# Designing an antibody Fv against dihydrolipoyllysine succinyltransferase

A surface crowded with glutamates is a difficult partner: each carboxylate is well hydrated, and a binder that covers one must replace the water it displaces. The site on dihydrolipoyllysine succinyltransferase considered here adds a complication, because lysines lie among its acids, on a framework of short strands and loops.

Target sequence: MSVEIKVPKISEEGKSGVIIRWYRNEGDQVKEGEEICEVMIEKTTLRITAPSSGTLKIVKKDNDEIEEEEVIGFIES

Starting design: VH: EVQLLESGGGLVQPGGSLRLSCAASGLNFDGYKMTWVRQAPGKGLEWVSGILPAVDKTYYADSVKGRFTISRDNSKNTLYLQMNSLRAEDTAVYYCAKLIRISRNGGYWGQGTLVTVSS VL: DIQMTQSPSSLSASVGDRVTITCRSSQGISNYLAWYQQKPEKAPQSLIYAASNLASGVPSRFSGSGSGTDFTLTISNLQPEDFATYYCQQSESSPPTFGGGTKVEIK

All structures and binding outcomes here are computed, not measured. Residues are numbered sequentially along each chain, not by an antibody numbering scheme. Antibody residues carry the label VH or VL, and unlabelled residues belong to the target. Each round mutates the best design so far and is compared with it.

## Round 1: VL Y32R

VL Y32R, in CDR-L1, is predicted to diminish binding. VL Tyr32 packs against Lys60 and Glu70 and hydrogen-bonds to the glutamate. Arginine holds no stable contact, and the salt bridge from VH Lys98 to Glu67 also disappears. A ring with a polar tip seems to suit this mixed pair of charges better than a cation does.

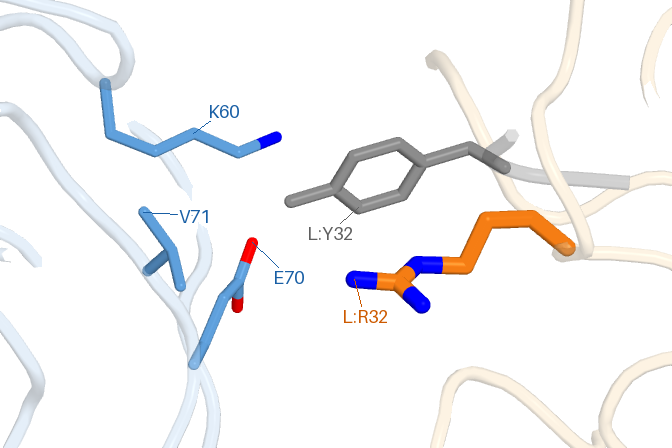
VL Y32R beside Lys60, Glu70 and Val71, with the old side chain in gray, the new one in orange and target residues in blue. The close-ups each come from a single predicted structure, whose polar contacts are dashed; some don't hold up in repeat predictions, and the text doesn't count them.

## Round 2: VL Y32W

The predicted effect of VL Y32W is negative. Tryptophan is aromatic but bulkier and without a hydroxyl, and it keeps none of the tyrosine's contacts. VH Asn28 and VH Leu52 reach Glu13 and Val18, while VH Tyr32 and VH Asn105 lose their packing. Aromatic character alone appears insufficient.

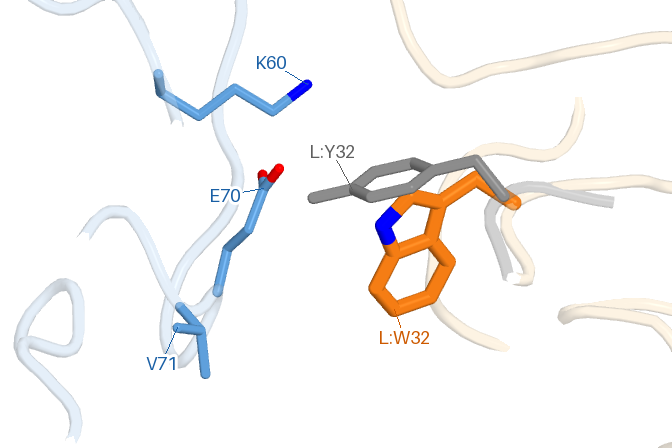
VL Y32W with Lys60, Glu70 and Val71.

## Round 3: VH Y32S

VH Y32S, in CDR-H1, is predicted to diminish binding. VH Tyr32 rests against Lys15, whereas serine makes no lasting contact. Hydrogen bonds to the backbones of Ser16 and Glu13 go too, as does the Glu67 salt bridge. The ring may help seat the surrounding loops.

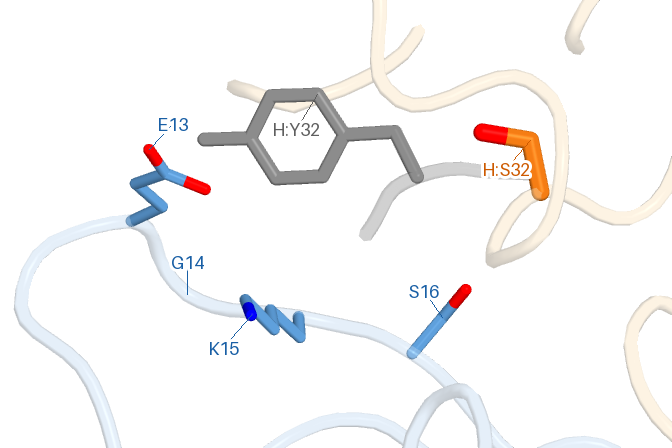
VH Y32S beside Glu13, Gly14, Lys15 and Ser16.

## Round 4: VH R104G

VH R104G, in CDR-H3, leaves predicted binding about the same. Neither residue engages the target steadily, although neighbouring VH Asn105 stops packing on Glu13. A positive charge that finds no partner seems to add little, even near an acidic site.

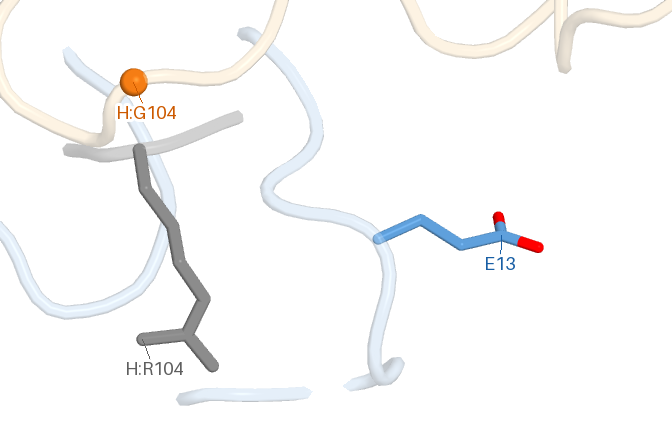
VH R104G near Glu13.

## Round 5: VH N28H

For VH N28H, in CDR-H1, the predicted effect is neutral. Neither side chain has a persistent target contact. VH Ala54 comes to rest on Gly17, and VH Lys98 loses its salt bridge to Glu67, suggesting that this pairing is dispensable.

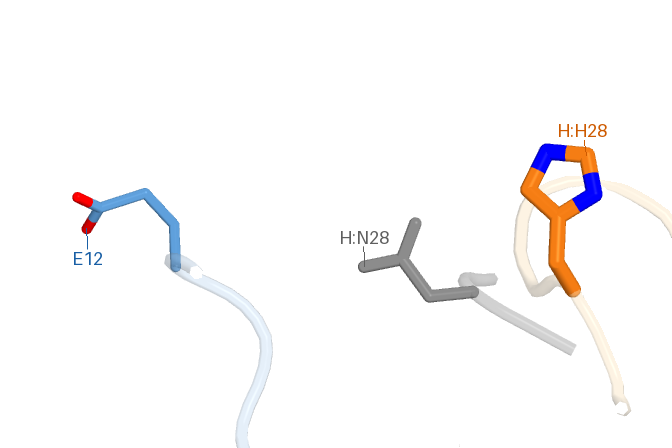
VH N28H near Glu12.

## Round 6: VH R101K

VH R101K, in CDR-H3, is predicted to boost binding and is carried forward. Like arginine, lysine lies along Glu65, Ile66 and Glu67, hydrogen-bonds to the Glu65 backbone and forms a salt bridge with Glu70, despite the nearby positive charge of Lys60. Both offer a long aliphatic stem with a cationic tip, which suits an acidic strand. Lysine gives up the Glu65 salt bridge, while VH Asn28 gains packing on Glu13; these changes do not clearly explain the improvement.

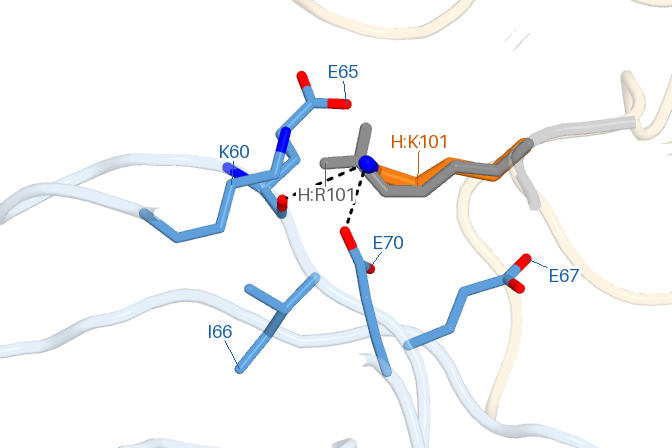
VH R101K with Lys60, Glu65, Ile66, Glu67 and Glu70.

## Round 7: VH K57P/K101M

The predicted effect of VH K57P/K101M is strongly negative, and the complex cannot be modelled with confidence. Before mutation, VH Lys57 in CDR-H2 only grazes Asn63, while VH Lys101 is central to the interface. Methionine removes the charge that pairs with Glu70, a plausible cause, but proline could also distort CDR-H2.

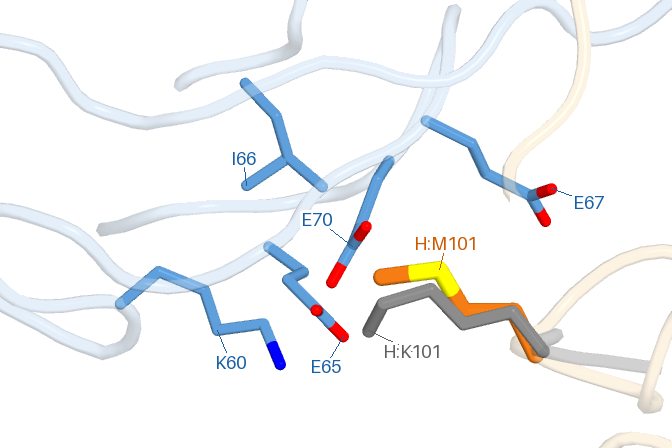
VH K101M with Lys60, Glu65, Ile66, Glu67 and Glu70.

## Round 8: VH L52S/P53H

VH L52S/P53H, in CDR-H2, is predicted to diminish binding sharply. VH Leu52 originally brushes Ser16, Gly17 and Val18, and VH Pro53 packs against Ser16 and Glu42. No reliable binding orientation emerges for the variant. More polar side chains may fit this stretch poorly, but neither mutation can be singled out.

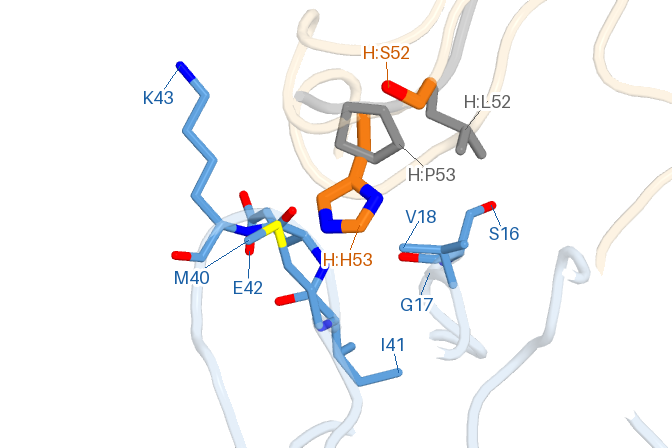
VH L52S/P53H laid onto the earlier design's pose, beside Ser16 to Val18 and Met40 to Lys43.

## Round 9: VH D30N

Predicted binding is essentially unchanged by VH D30N, in CDR-H1. VH Asp30 sits close to the like-charged Glu42, and the neutral asparagine makes only glancing contact with it. The repulsion may cost little, so the aspartate stays.

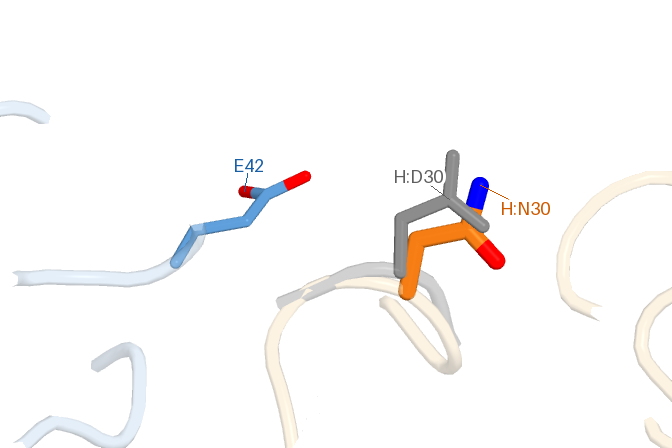
VH D30N beside Glu42.

## Round 10: VH G31L

VH G31L, in CDR-H1, has a large negative predicted effect. Leucine preserves the glycine's backbone hydrogen bond with Ser16 and adds packing on Glu13, Lys15 and Glu42. However, VH Tyr32 stops packing on Glu13 and Lys15, and VH Asn28 leaves Glu13. The leucine probably crowds out its neighbours while placing a nonpolar group among charges it cannot satisfy.

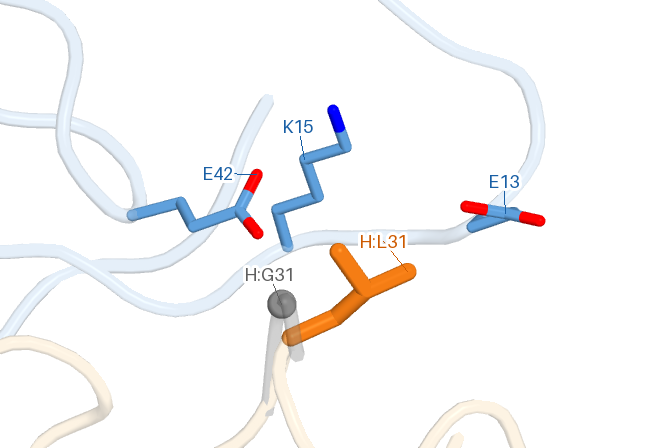
VH G31L with Glu13, Lys15 and Glu42.

## Round 11: VH Y32A

VH Y32A is predicted to diminish binding greatly. In the best design so far, VH Tyr32 packs on Glu13 and Lys15 and hydrogen-bonds to the Glu13 backbone; alanine merely skims Ser16. VH Lys33 loses its backbone bond to Ser16, VH Tyr59 its packing on Glu65, and VH Lys98 its salt bridge. As with serine, a small side chain seems unable to support this region.

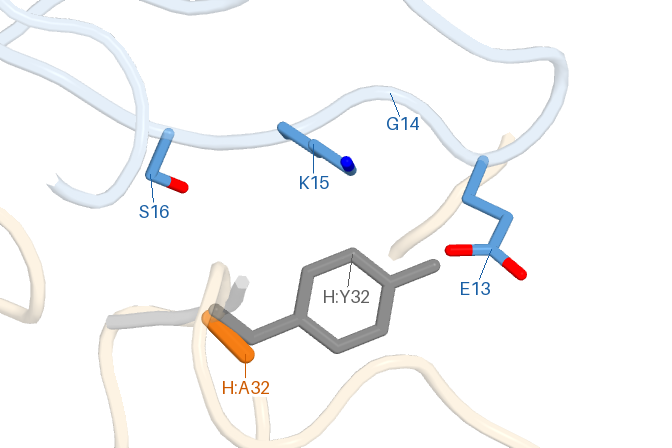
VH Y32A beside Glu13, Gly14, Lys15 and Ser16.

## Round 12: VH K33H/I102Y

The predicted effect of VH K33H/I102Y, spanning CDR-H1 and CDR-H3, is negative. Histidine keeps the lysine's backbone bond to Ser16 and its packing on Glu65, but trades the Glu65 salt bridge for a hydrogen bond. Tyrosine extends the isoleucine's packing on Glu70 to Glu69 and adds a backbone bond to Glu67. Meanwhile, VH Tyr59 and VL Ser94 release Glu65, and VH Lys101 leaves Ile66. A looser hold around Glu65 may be the cause, though either mutation could contribute.

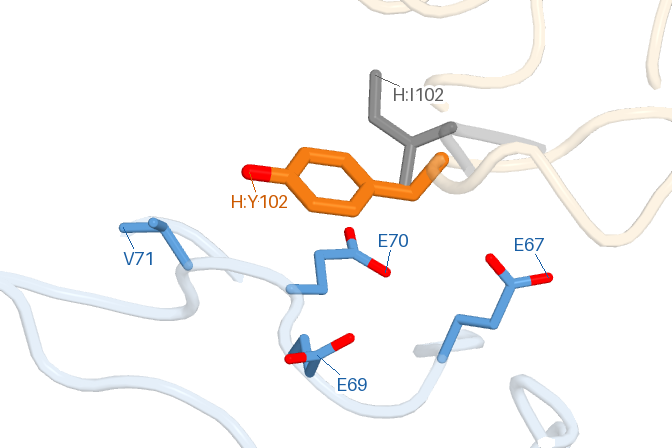
VH I102Y with Glu67, Glu69, Glu70 and Val71.

## Round 13: VH G31L/VL Y32V

VH G31L/VL Y32V is predicted to diminish binding. Leucine again presses on Glu13, Lys15 and Glu42, while valine abandons the tyrosine's contacts with Lys60 and Glu70. VL Glu92 now lies near the like-charged Glu70, and VH Asn105 loses Glu13 and Gly14. The contacts do not explain why the decline is milder than with VH G31L alone.

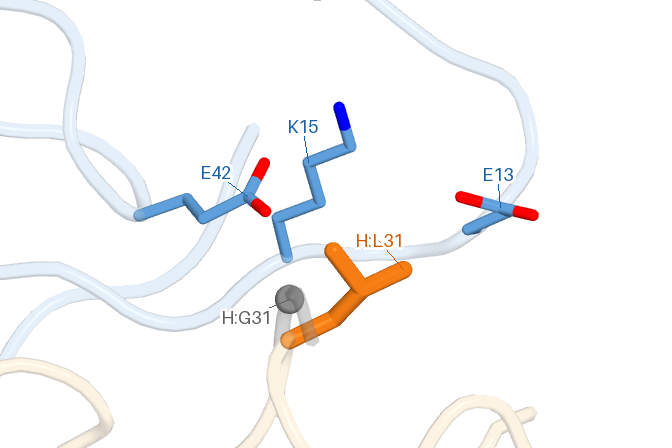
VH G31L with Glu13, Lys15 and Glu42.

## Round 14: VH P53M/N105K

VH P53M/N105K has a positive predicted effect, and both mutations are kept. In CDR-H3, lysine retains the asparagine's packing on Glu13 and Gly14 and adds a hydrogen bond to the Glu12 backbone, a reasonable fit for a long cation at an acidic loop. In CDR-H2, methionine drops the proline's contacts with Ser16 and Glu42, but VH Leu52 settles onto Ser16 and Gly17. VH Tyr59 now hydrogen-bonds to Glu65, while VH Lys33 loses its bond to Ser16. The gain cannot be assigned to either mutation alone.

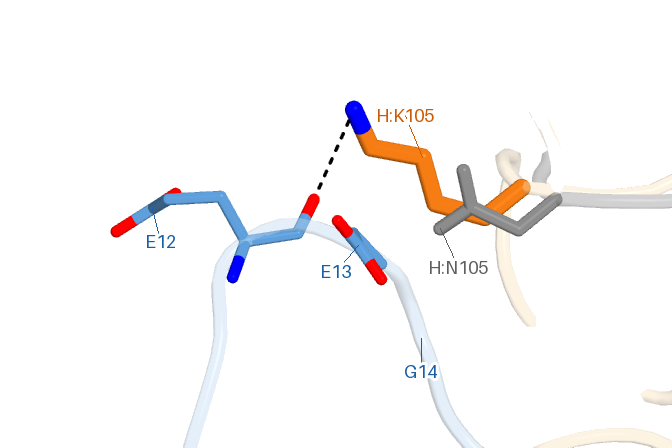
VH N105K beside Glu12, Glu13 and Gly14.

## Round 15: VH V55P

VH V55P, in CDR-H2, is predicted to diminish binding severely. VH Val55 packs on Val18, a nonpolar foothold in this charged surface, and proline loses that contact. VH Leu52 shifts from Ser16 and Gly17 to Glu65, and VH Tyr59 loses its hydrogen bond, although VH Lys33 and VH Met53 reach Ser16. Proline's constrained backbone probably reshapes the loop.

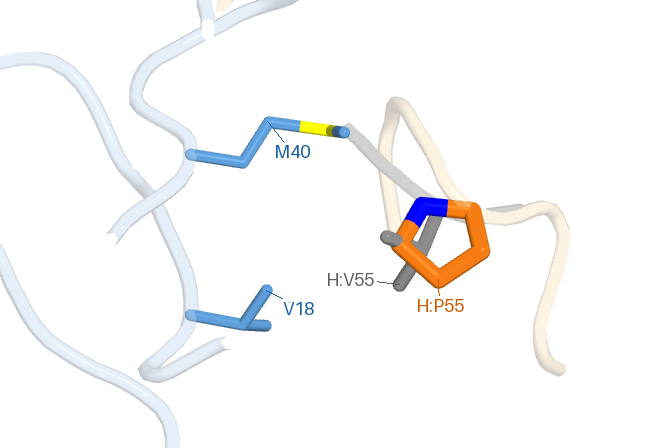
VH V55P with Val18 and Met40.

## Round 16: VH K101R

The reversion VH K101R makes no appreciable difference to predicted binding, so lysine stays. Arginine regains the Glu65 salt bridge and keeps the one to Glu70, but no longer packs on Ile66. VH Leu52 and VH Tyr59 also lose their contacts. The advantage of lysine in round 6 thus appears to depend on the surrounding sequence.

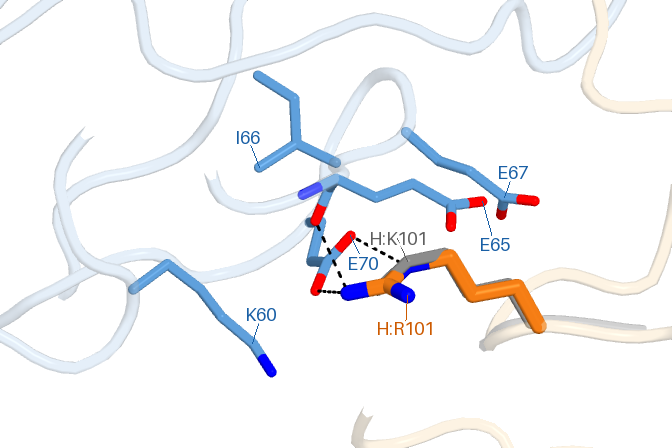
VH K101R with Lys60, Glu65, Ile66, Glu67 and Glu70.

## Round 17: VH Y59K/VL Y32D

For VH Y59K/VL Y32D, the predicted effect is negative. In CDR-H2, the tyrosine's hydrogen bond to Glu65 is lost, and lysine finds no stable partner. In CDR-L1, aspartate replaces the ring's contacts with Lys60 and Glu70 by placing a like charge near Glu70. VH Lys101 also lets go of Glu65. New CDR-H2 contacts with Glu42, Lys43 and Asn63 apparently fail to compensate, though the share of each mutation is unknown.

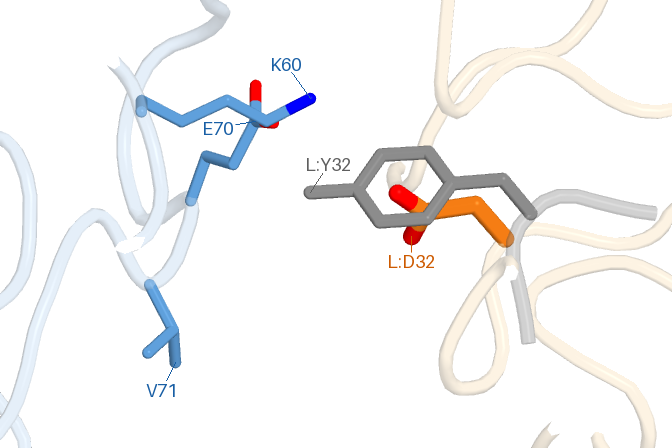
VL Y32D with Lys60, Glu70 and Val71.

## Round 18: VH Y32H

VH Y32H is predicted to boost binding and is adopted. Histidine keeps the tyrosine's packing on Glu13 and Lys15 and its hydrogen bond to the Glu13 side chain, losing the one to the backbone. VH Lys33 recovers its bond to Ser16, VH Ile102 packs on Glu67, and VH Lys98 exchanges its salt bridge for a hydrogen bond to the Gly14 backbone. A compact polar ring may supply the packing that serine and alanine lack while letting neighbours settle closer.

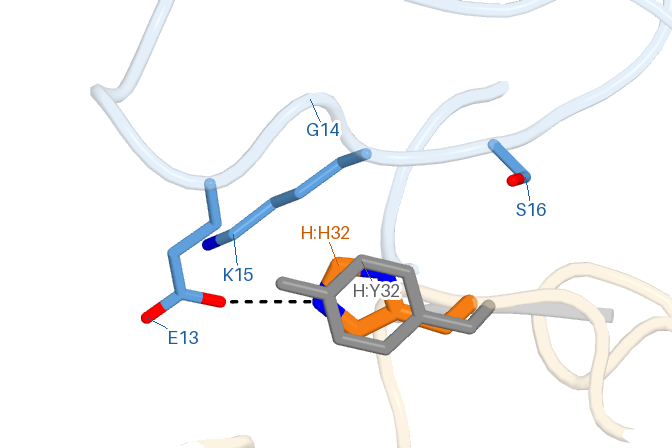
VH Y32H beside Glu13, Gly14, Lys15 and Ser16.

## The final design and what the target favors

The best design overall carries VH Y32H/P53M/R101K/N105K and an unchanged VL. It is predicted to bind far better than the starting design, with a confidently modelled interface.

Final design: VH: EVQLLESGGGLVQPGGSLRLSCAASGLNFDGHKMTWVRQAPGKGLEWVSGILMAVDKTYYADSVKGRFTISRDNSKNTLYLQMNSLRAEDTAVYYCAKLIKISRKGGYWGQGTLVTVSS VL: DIQMTQSPSSLSASVGDRVTITCRSSQGISNYLAWYQQKPEKAPQSLIYAASNLASGVPSRFSGSGSGTDFTLTISNLQPEDFATYYCQQSESSPPTFGGGTKVEIK

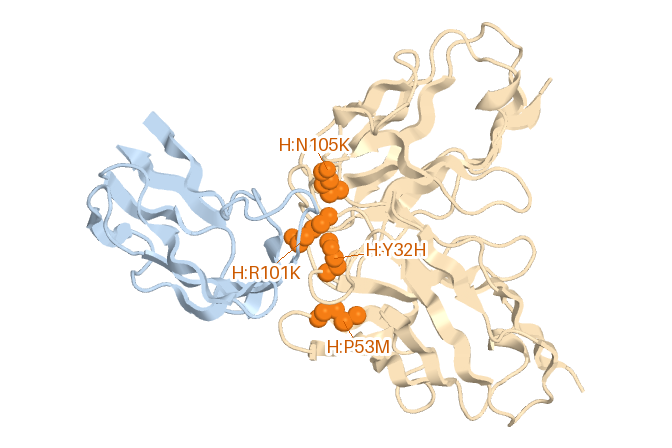
The whole final complex, with the target in pale blue, the binder in pale orange and the side chains that differ from the start as orange spheres.

Along the acidic stretch from Glu65 to Glu70, the predictions favor cations that reach specific partners: lysine or arginine at VH 101, and probably lysine at VH 33. VH Tyr59, VH Ser103 and VL Ser94 add hydrogen bonds, and VH Ile102 adds packing. Tyrosine at VL 32 spans Lys60 and Glu70 as no tested replacement does, while VL Glu92 pairs with Lys60.

From Glu12 to Ser16, they favor glycine at VH 31 and a ring at VH 32, preferably histidine. Lysine at VH 105 fits here too, although it is tested only together with VH Met53. Nonpolar side chains in CDR-H2 cover the adjoining patch, with VH Leu52 on Ser16 and Gly17, VH Ala54 on Met40, and VH Val55 on Val18 and Met40.

The predictions argue against bulk at VH 31, small residues at VH 32, proline at VH 55 and replacing VL Tyr32. They also caution against removing the charge at VH 101, though that evidence comes from a double mutant. Position appears to matter more than net charge, and added contacts offer little if they displace well-matched neighbours.